# Minibinder mutations against a Ruminococcus CPCC family cysteine-rich protein

Target, the CPCC family cysteine-rich protein from Ruminococcus: MKVEKIQEYDIVKIKENGVVGTVVDIYSTKERKFYTVEDDARNADGGFDLYTCTEEQIEKVMNMEEMKCPCCGKRTVSEYDICDVCNWENDPVQLANPKLKGGANEMSLQEAIEAFKNGKEVK

Starting binder: SYLKIRMYPMLFKMGMHRIIYTAKNKEEEIRALKEFYRLVDRYVPIPRLREKLLEIVAKHIEKVERRQ

Folding the sequences together gives this model.
Amino acid sequence: MKVEKIQEYDIVKIKENGVVGTVVDIYSTKERKFYTVEDDARNADGGFDLYTCTEEQIEKVMNMEEMKCPCCGKRTVSEYDICDVCNWENDPVQLANPKLKGGANEMSLQEAIEAFKNGKEVK
Amino acid sequence: SYLKIRMYPMLFKMGMHRIIYTAKNKEEEIRALKEFYRLVDRYVPIPRLREKLLEIVAKHIEKVERRQ
Repeated sequence: MKVEKIQEYDIVKIKENGVVGTVVDIYSTKERKFYTVEDDARNADGGFDLYTCTEEQIEKVMNMEEMKCPCCGKRTVSEYDICDVCNWENDPVQLANPKLKGGANEMSLQEAIEAFKNGKEVK
Repeated sequence: SYLKIRMYPMLFKMGMHRIIYTAKNKEEEIRALKEFYRLVDRYVPIPRLREKLLEIVAKHIEKVERRQ
């Protein structure tokens, strides 16, 4: 996977002013892409300032880990997300140990893959 | 400061792991998850990340509640 792309929920630093914030929106015009960055620090009013940035104005500090669902491959899920296609919960322990039952899911990853292929419930 | 920002996803993973793999029964797991929900709500300051993590915990609680 290429890691250069900035995604929603990435933590970034605004180069000009040093603000560290979270990407809360990404949108494009026909000319260019813009990133709305929410300041992680509270402002004087107790809220969070928003900045409109281009890719050149920010640098990625951290990203939220996402992957294709290991059971069905049809959705992008973060850790412990429940896939809305196959119902597999993305437990990193069961991912690393595909025969392990009784984690976030009652069945193992191997069992869930087989169940999904056969149109049976993943639980 | 970079490590501090990264802490919330790692601490969340560790909390979920601990509860799922050490709870003695369904009732204890649900109780611990509800307390964890309150901790995430109180201590994760980034609103969109907080909302995402709370949704994960809530959906897991519902799943555990439906177990036989």

All structures and mutation effects here were computed, and none was measured experimentally.

## Ile20Met/Ile46Ser/Pro47Asn/Lys59Leu

This mutant underperformed the starting design in silico. In the binder's helix 1, Met20 still lay against target Tyr80 and Ala104 but lost isoleucine's contact with target Gly103. The other three positions at most grazed the target, so the contacts offered little explanation.

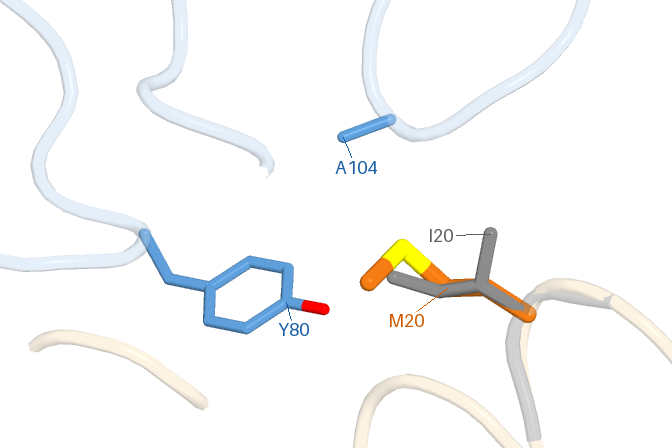
Ile20Met beside target Tyr80 and Ala104, with the old side chain gray, the new one orange and target residues blue. Each close-up shows one of several predicted models, with close polar atoms joined by dashes; the text counts only contacts that most of the models share.

## Met16Phe/Lys52Glu

The pair was expected to hurt, leaving the starting design as the incumbent. Phe16 met target Tyr80 as methionine had, but Glu52 in helix 3 gave up lysine's salt bridge to target Asp81. The binder shifted and its Ile56 left target Tyr80. An added acid plausibly suited this acidic surface poorly.

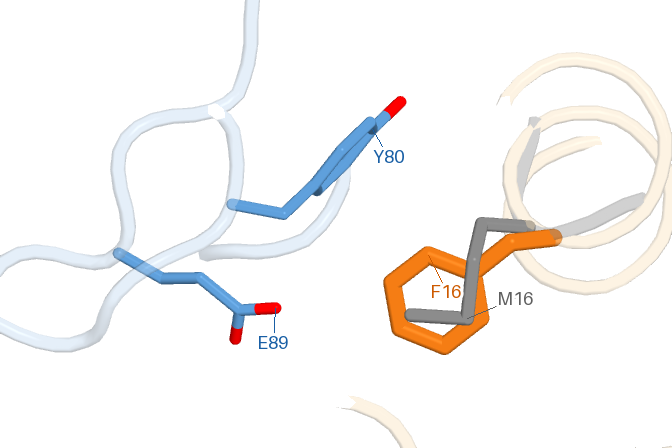
Met16Phe with target Tyr80 and Glu89.

## Pro9Arg/His60Arg

This mutant outperformed the starting design in silico and became the incumbent. In helix 3, His60 had hydrogen-bonded to target Glu89. The longer, charged Arg60 formed a salt bridge there and also hydrogen-bonded to the backbone of target Ala104. As the pose shifted, Arg9 in helix 1 brushed target Glu65 and Ser78, where proline had made no lasting contact. The contacts pointed toward Arg60, though neither mutation was tested alone.

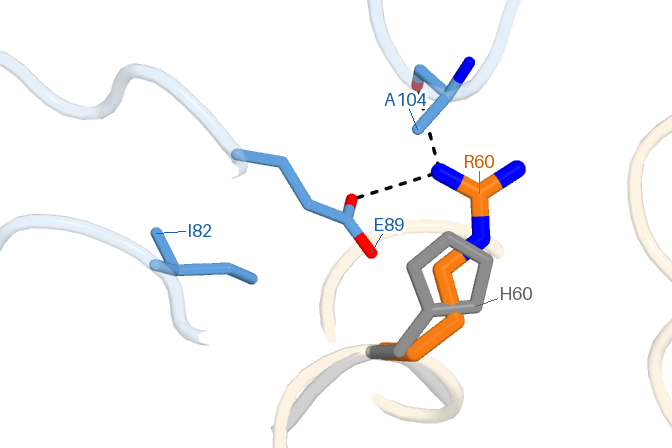
His60Arg with target Ile82, Glu89 and Ala104.

## Phe12Tyr/Arg48Lys/Leu49Ala/Lys59Arg

These four were expected to hurt greatly. Tyr12 gained a hydrogen bond to the backbone of target Glu79, and Arg59 bridged target Asp84 as well as Asp81. However, the binder moved, Lys48 lost arginine's contacts with target Gln7, Glu8 and Tyr9, and binder Lys13 stopped packing against target Glu79 and Tyr80. The new polar bonds apparently could not offset the rearrangement.

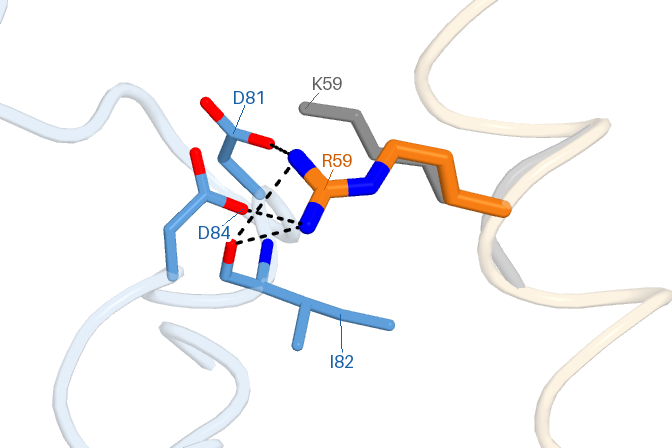
Lys59Arg with target Asp81, Ile82 and Asp84.

## Ile5Val/Arg9Asp/Ile46Met/Lys59Met

In silico, this combination underperformed the incumbent. Binder positions 5 and 46 exchanged target Tyr9 for other neighbors, and Asp9 settled against target Met62. Met59 could not keep lysine's salt bridge to target Asp81. Removing two positive charges and adding a negative one may have weakened the match to the acidic target.

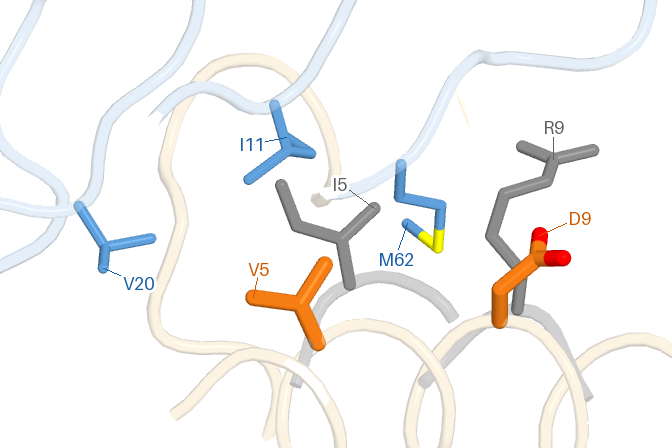
Arg9Asp and Ile5Val with target Ile11, Val20 and Met62.

## Ser1Lys/Arg60Leu

The mutant underperformed severely in silico, and no reliable pose emerged. The binder's terminal Ser1 had only skimmed target Glu38, making Leu60 the likelier cause: leucine could supply neither arginine's salt bridge to target Glu89 nor its hydrogen bond to target Ala104.

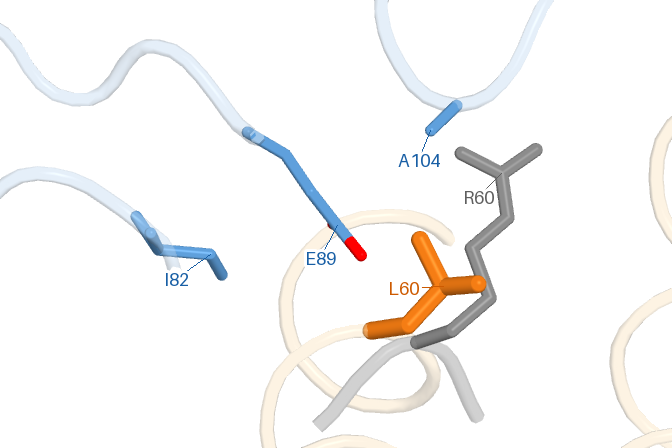
Arg60Leu with target Ile82, Glu89 and Ala104.

## Tyr21Phe/Arg60Val

Together these were expected to hurt badly, and the binder could not be placed with confidence. Phe21 in helix 1 lacked the hydroxyl for tyrosine's hydrogen bond to target Asp91, while Val60 lacked arginine's reach and charge. Either loss could have contributed.

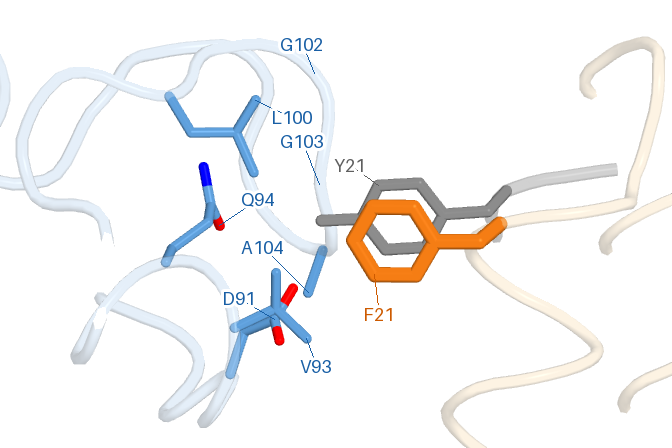
Tyr21Phe amid target residues including Asp91, Val93 and Gly103.

## Tyr2Arg/Leu49Phe

This pair was predicted to make little difference and was not kept. Arg2 traded tyrosine's contacts with target Ile11 and Asp40 for a salt bridge to target Glu38 and packing against target Phe48 and Leu50. Phe49, unlike leucine, reached target Tyr9 and Met64. Losses elsewhere, including binder Arg67's salt bridge to target Glu106, may have canceled the gains.

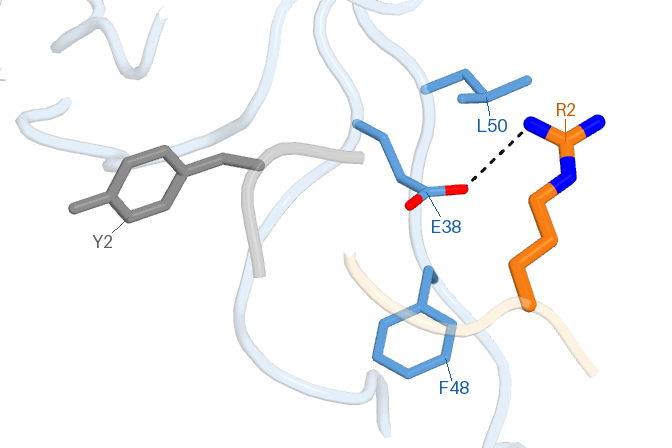
Tyr2Arg with target Glu38, Phe48 and Leu50.

## Lys52His/Arg60Tyr

The mutant fell far short of the incumbent in silico and gave no trustworthy pose. Binder Lys52 had been only lightly touching target Ser78, so suspicion again fell on position 60, where a neutral ring could not pair with the charge of target Glu89.

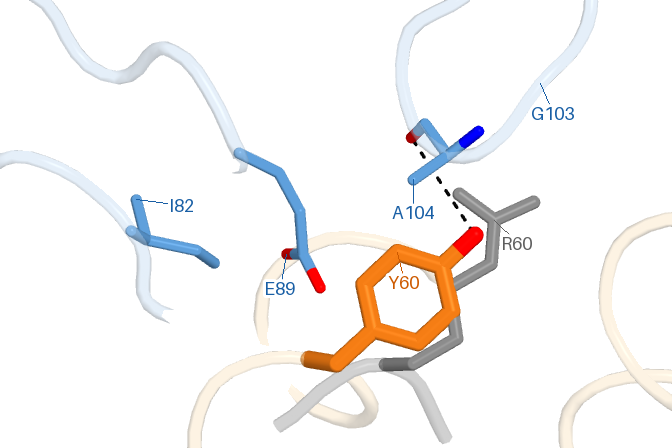
Arg60Tyr with target Ile82, Glu89, Gly103 and Ala104.

## Arg18Glu/Lys24Glu/Pro45Asp/Arg48Met

This set was expected to help, and all four mutations joined Arg9 and Arg60 in the new incumbent. Binder positions 18, 24 and 45 had no persistent target contact before or after. Met48 merely grazed target Glu8, whereas arginine had engaged target Gln7, Glu8 and Tyr9. The contacts did not explain the gain, but they showed that Arg48 was dispensable in this setting.

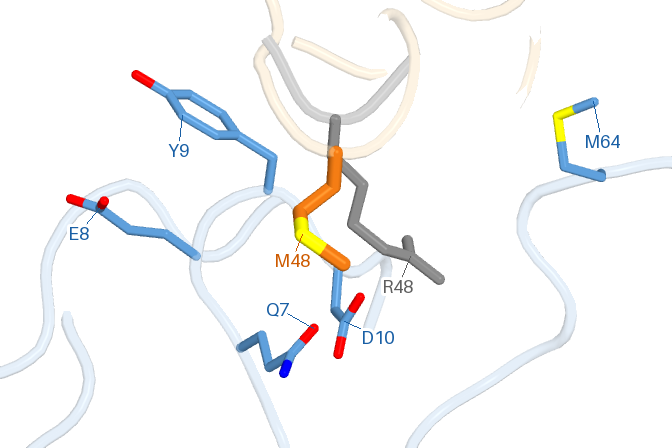
Arg48Met with target Gln7, Glu8, Tyr9, Asp10 and Met64.

## Ile5Arg/Lys34Gln

In silico this mutant roughly tied with the incumbent, which stayed. Binder Ile5 had sat loosely by target Tyr9 and Asn63, while Arg5 found a salt bridge to target Glu65 in a shifted pose. Position 34 in helix 2 remained out of contact. The extra charge pair brought no evident benefit.

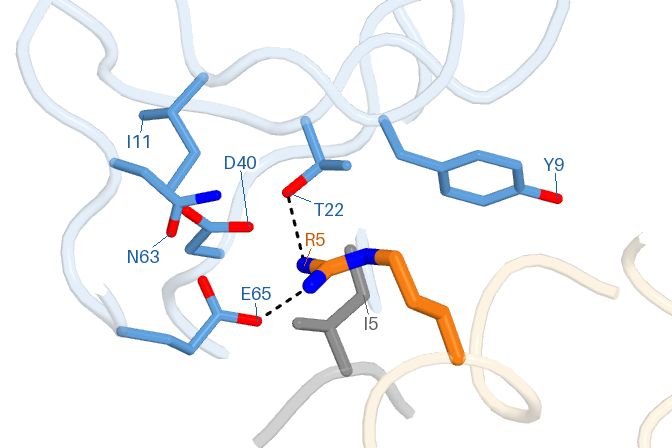
Ile5Arg among target residues including Tyr9, Asn63 and Glu65.

## Ile5Leu/Tyr21Asp

These mutations were expected to hurt substantially. Leu5 stayed peripheral, but Asp21 lost tyrosine's hydrogen bond to target Asp91 and its packing against that residue and Gly103, and the binder shifted. A short acid probably could not fill the ring's space and may have been repelled by target Asp91.

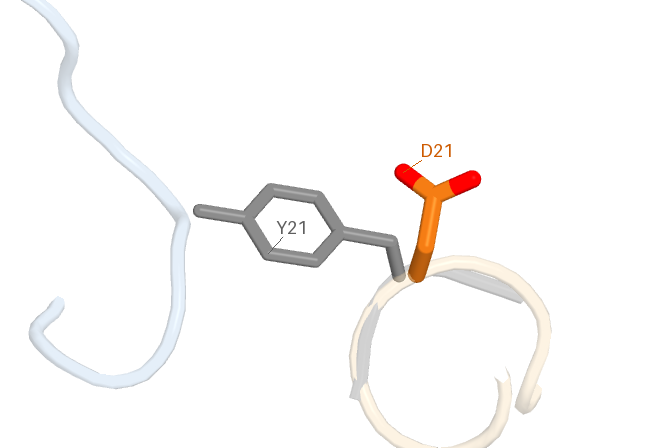
Tyr21Asp, with no target residue near enough to be drawn.

## Ser1Glu/Leu3Met/Tyr21His/Ile46Gln

This mutant underperformed by a wide margin in silico. His21 retained a hydrogen bond to target Asp91, so that bond alone was not enough to preserve the result. In the shifted pose, loop residue Gln46 lost isoleucine's packing against target Tyr9, and binder Lys13 lost its salt bridge to target Glu79. No single mutation could be blamed.

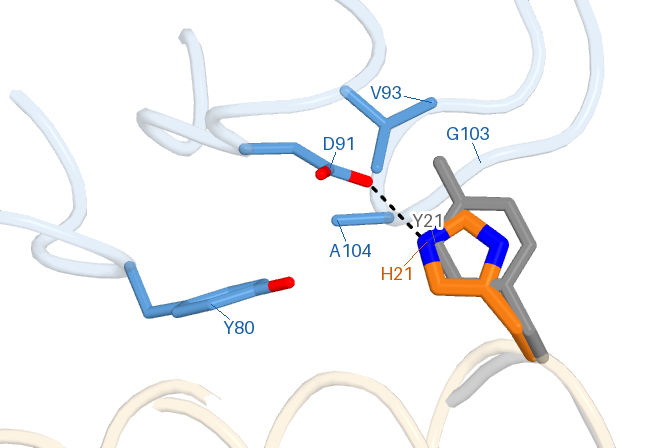
Tyr21His with target Tyr80, Asp91, Val93, Gly103 and Ala104.

## Arg9Lys/Lys13Asn/Met16Asn/Ile56Arg

The combination was expected to hurt sharply. In the incumbent, Arg9 formed salt bridges to target Glu65 and Glu79, and Lys13 also paired with the latter. Lys9 and Asn13 kept none of these. Arg56 bridged target Asp81 but abandoned isoleucine's packing against target Tyr80, while binder Lys59 lost its own bridge to that aspartate. The pose moved, plausibly reflecting both the lost charge pairs and a less hydrophobic cover for target Tyr80.

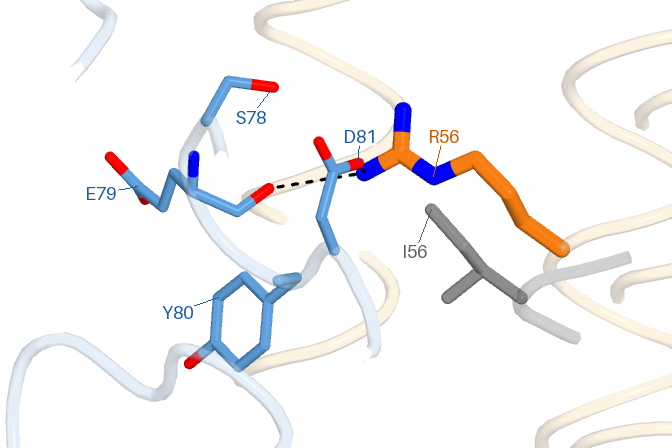
Ile56Arg with target Ser78, Glu79, Tyr80 and Asp81.

## Leu3Val/Ile20Lys/Lys59Arg/Arg60Glu

The mutant underperformed drastically in silico, leaving no dependable pose. Judging from the incumbent, Lys20 would have put a charge where isoleucine packed against target Tyr80 and Ala104, and Glu60 would have faced the like charge of target Glu89.

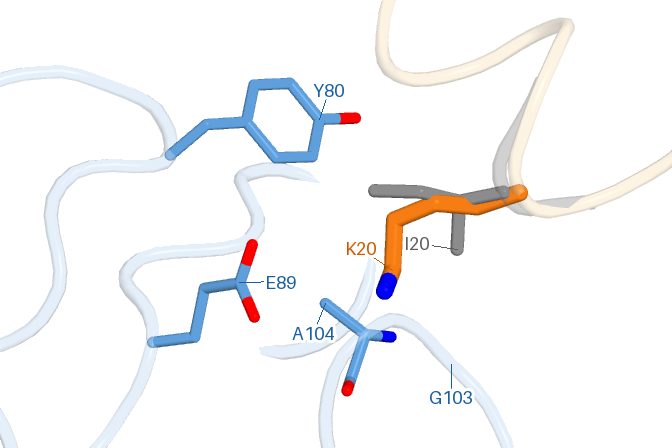
Ile20Lys overlaid on the incumbent's pose, with target Tyr80, Glu89, Gly103 and Ala104.

## Ser1Ala/Arg9Gln/Leu49Phe/Ile56Thr

These changes were expected to hurt. Gln9 stayed against target Met64 but lost both of arginine's salt bridges. Thr56 kept contact with target Tyr80 and hydrogen-bonded to target Asp81, whose salt bridge with binder Lys59 disappeared. Positions 1 and 49 changed little, making the lost charge pairs a reasonable explanation.

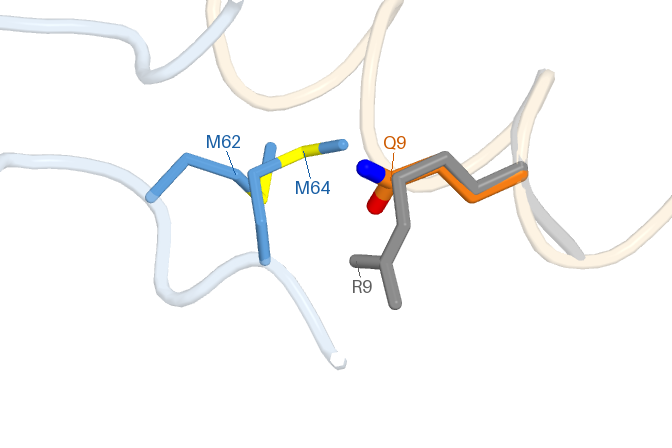
Arg9Gln with target Met62 and Met64.

## Tyr2Val/Arg60Glu

In silico, the pair underperformed heavily. Val2 rested on target Thr22 instead of Ile11 and Asp40. Glu60 sat close to target Glu89, presumably turning a salt bridge into repulsion. The binder shifted, and its Lys59 lost the bridge to target Asp81.

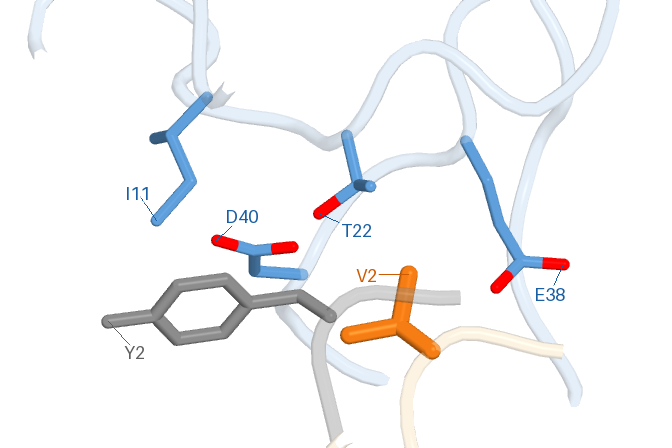
Tyr2Val with target Ile11, Thr22, Glu38 and Asp40.

## Pro9Arg/Arg18Glu/Lys24Glu/Pro45Asp/Arg48Met/His60Arg

The best design carried these six mutations. It far outperformed the starting binder in silico, and its interface was predicted with confidence.

Final binder: SYLKIRMYRMLFKMGMHEIIYTAENKEEEIRALKEFYRLVDRYVDIPMLREKLLEIVAKRIEKVERRQ

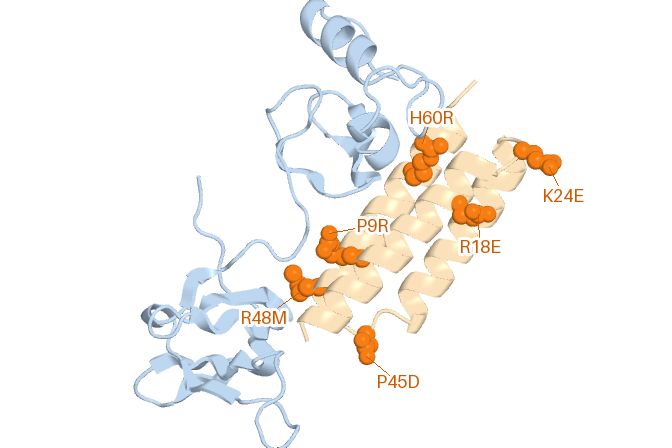
The whole final complex, with the target pale blue, the binder pale orange and the mutated side chains as orange spheres.

The predictions favored positive side chains on helices 1 and 3 facing the target's acids. The strongest case was binder Arg60, which engaged target Glu89 and the Ala104 backbone. Every mutant that replaced it fared far worse, although each carried other mutations too. Binder Arg9 and Lys13 paired with target Glu79, and binder Lys52, Lys59 and Lys63 with target Glu66, Asp81 and Glu89, respectively.

They also favored keeping hydrophobic binder residues at 16, 20 and 56 around target Tyr80, tyrosine at 21 against target Asp91 and Gly103, and isoleucine at 46 against target Tyr9. Mutants with acids at binder positions 9, 21, 52 or 60, or polar replacements around target Tyr80, were disfavored. Added acids were accommodated at binder positions 18, 24 and 45, away from the interface.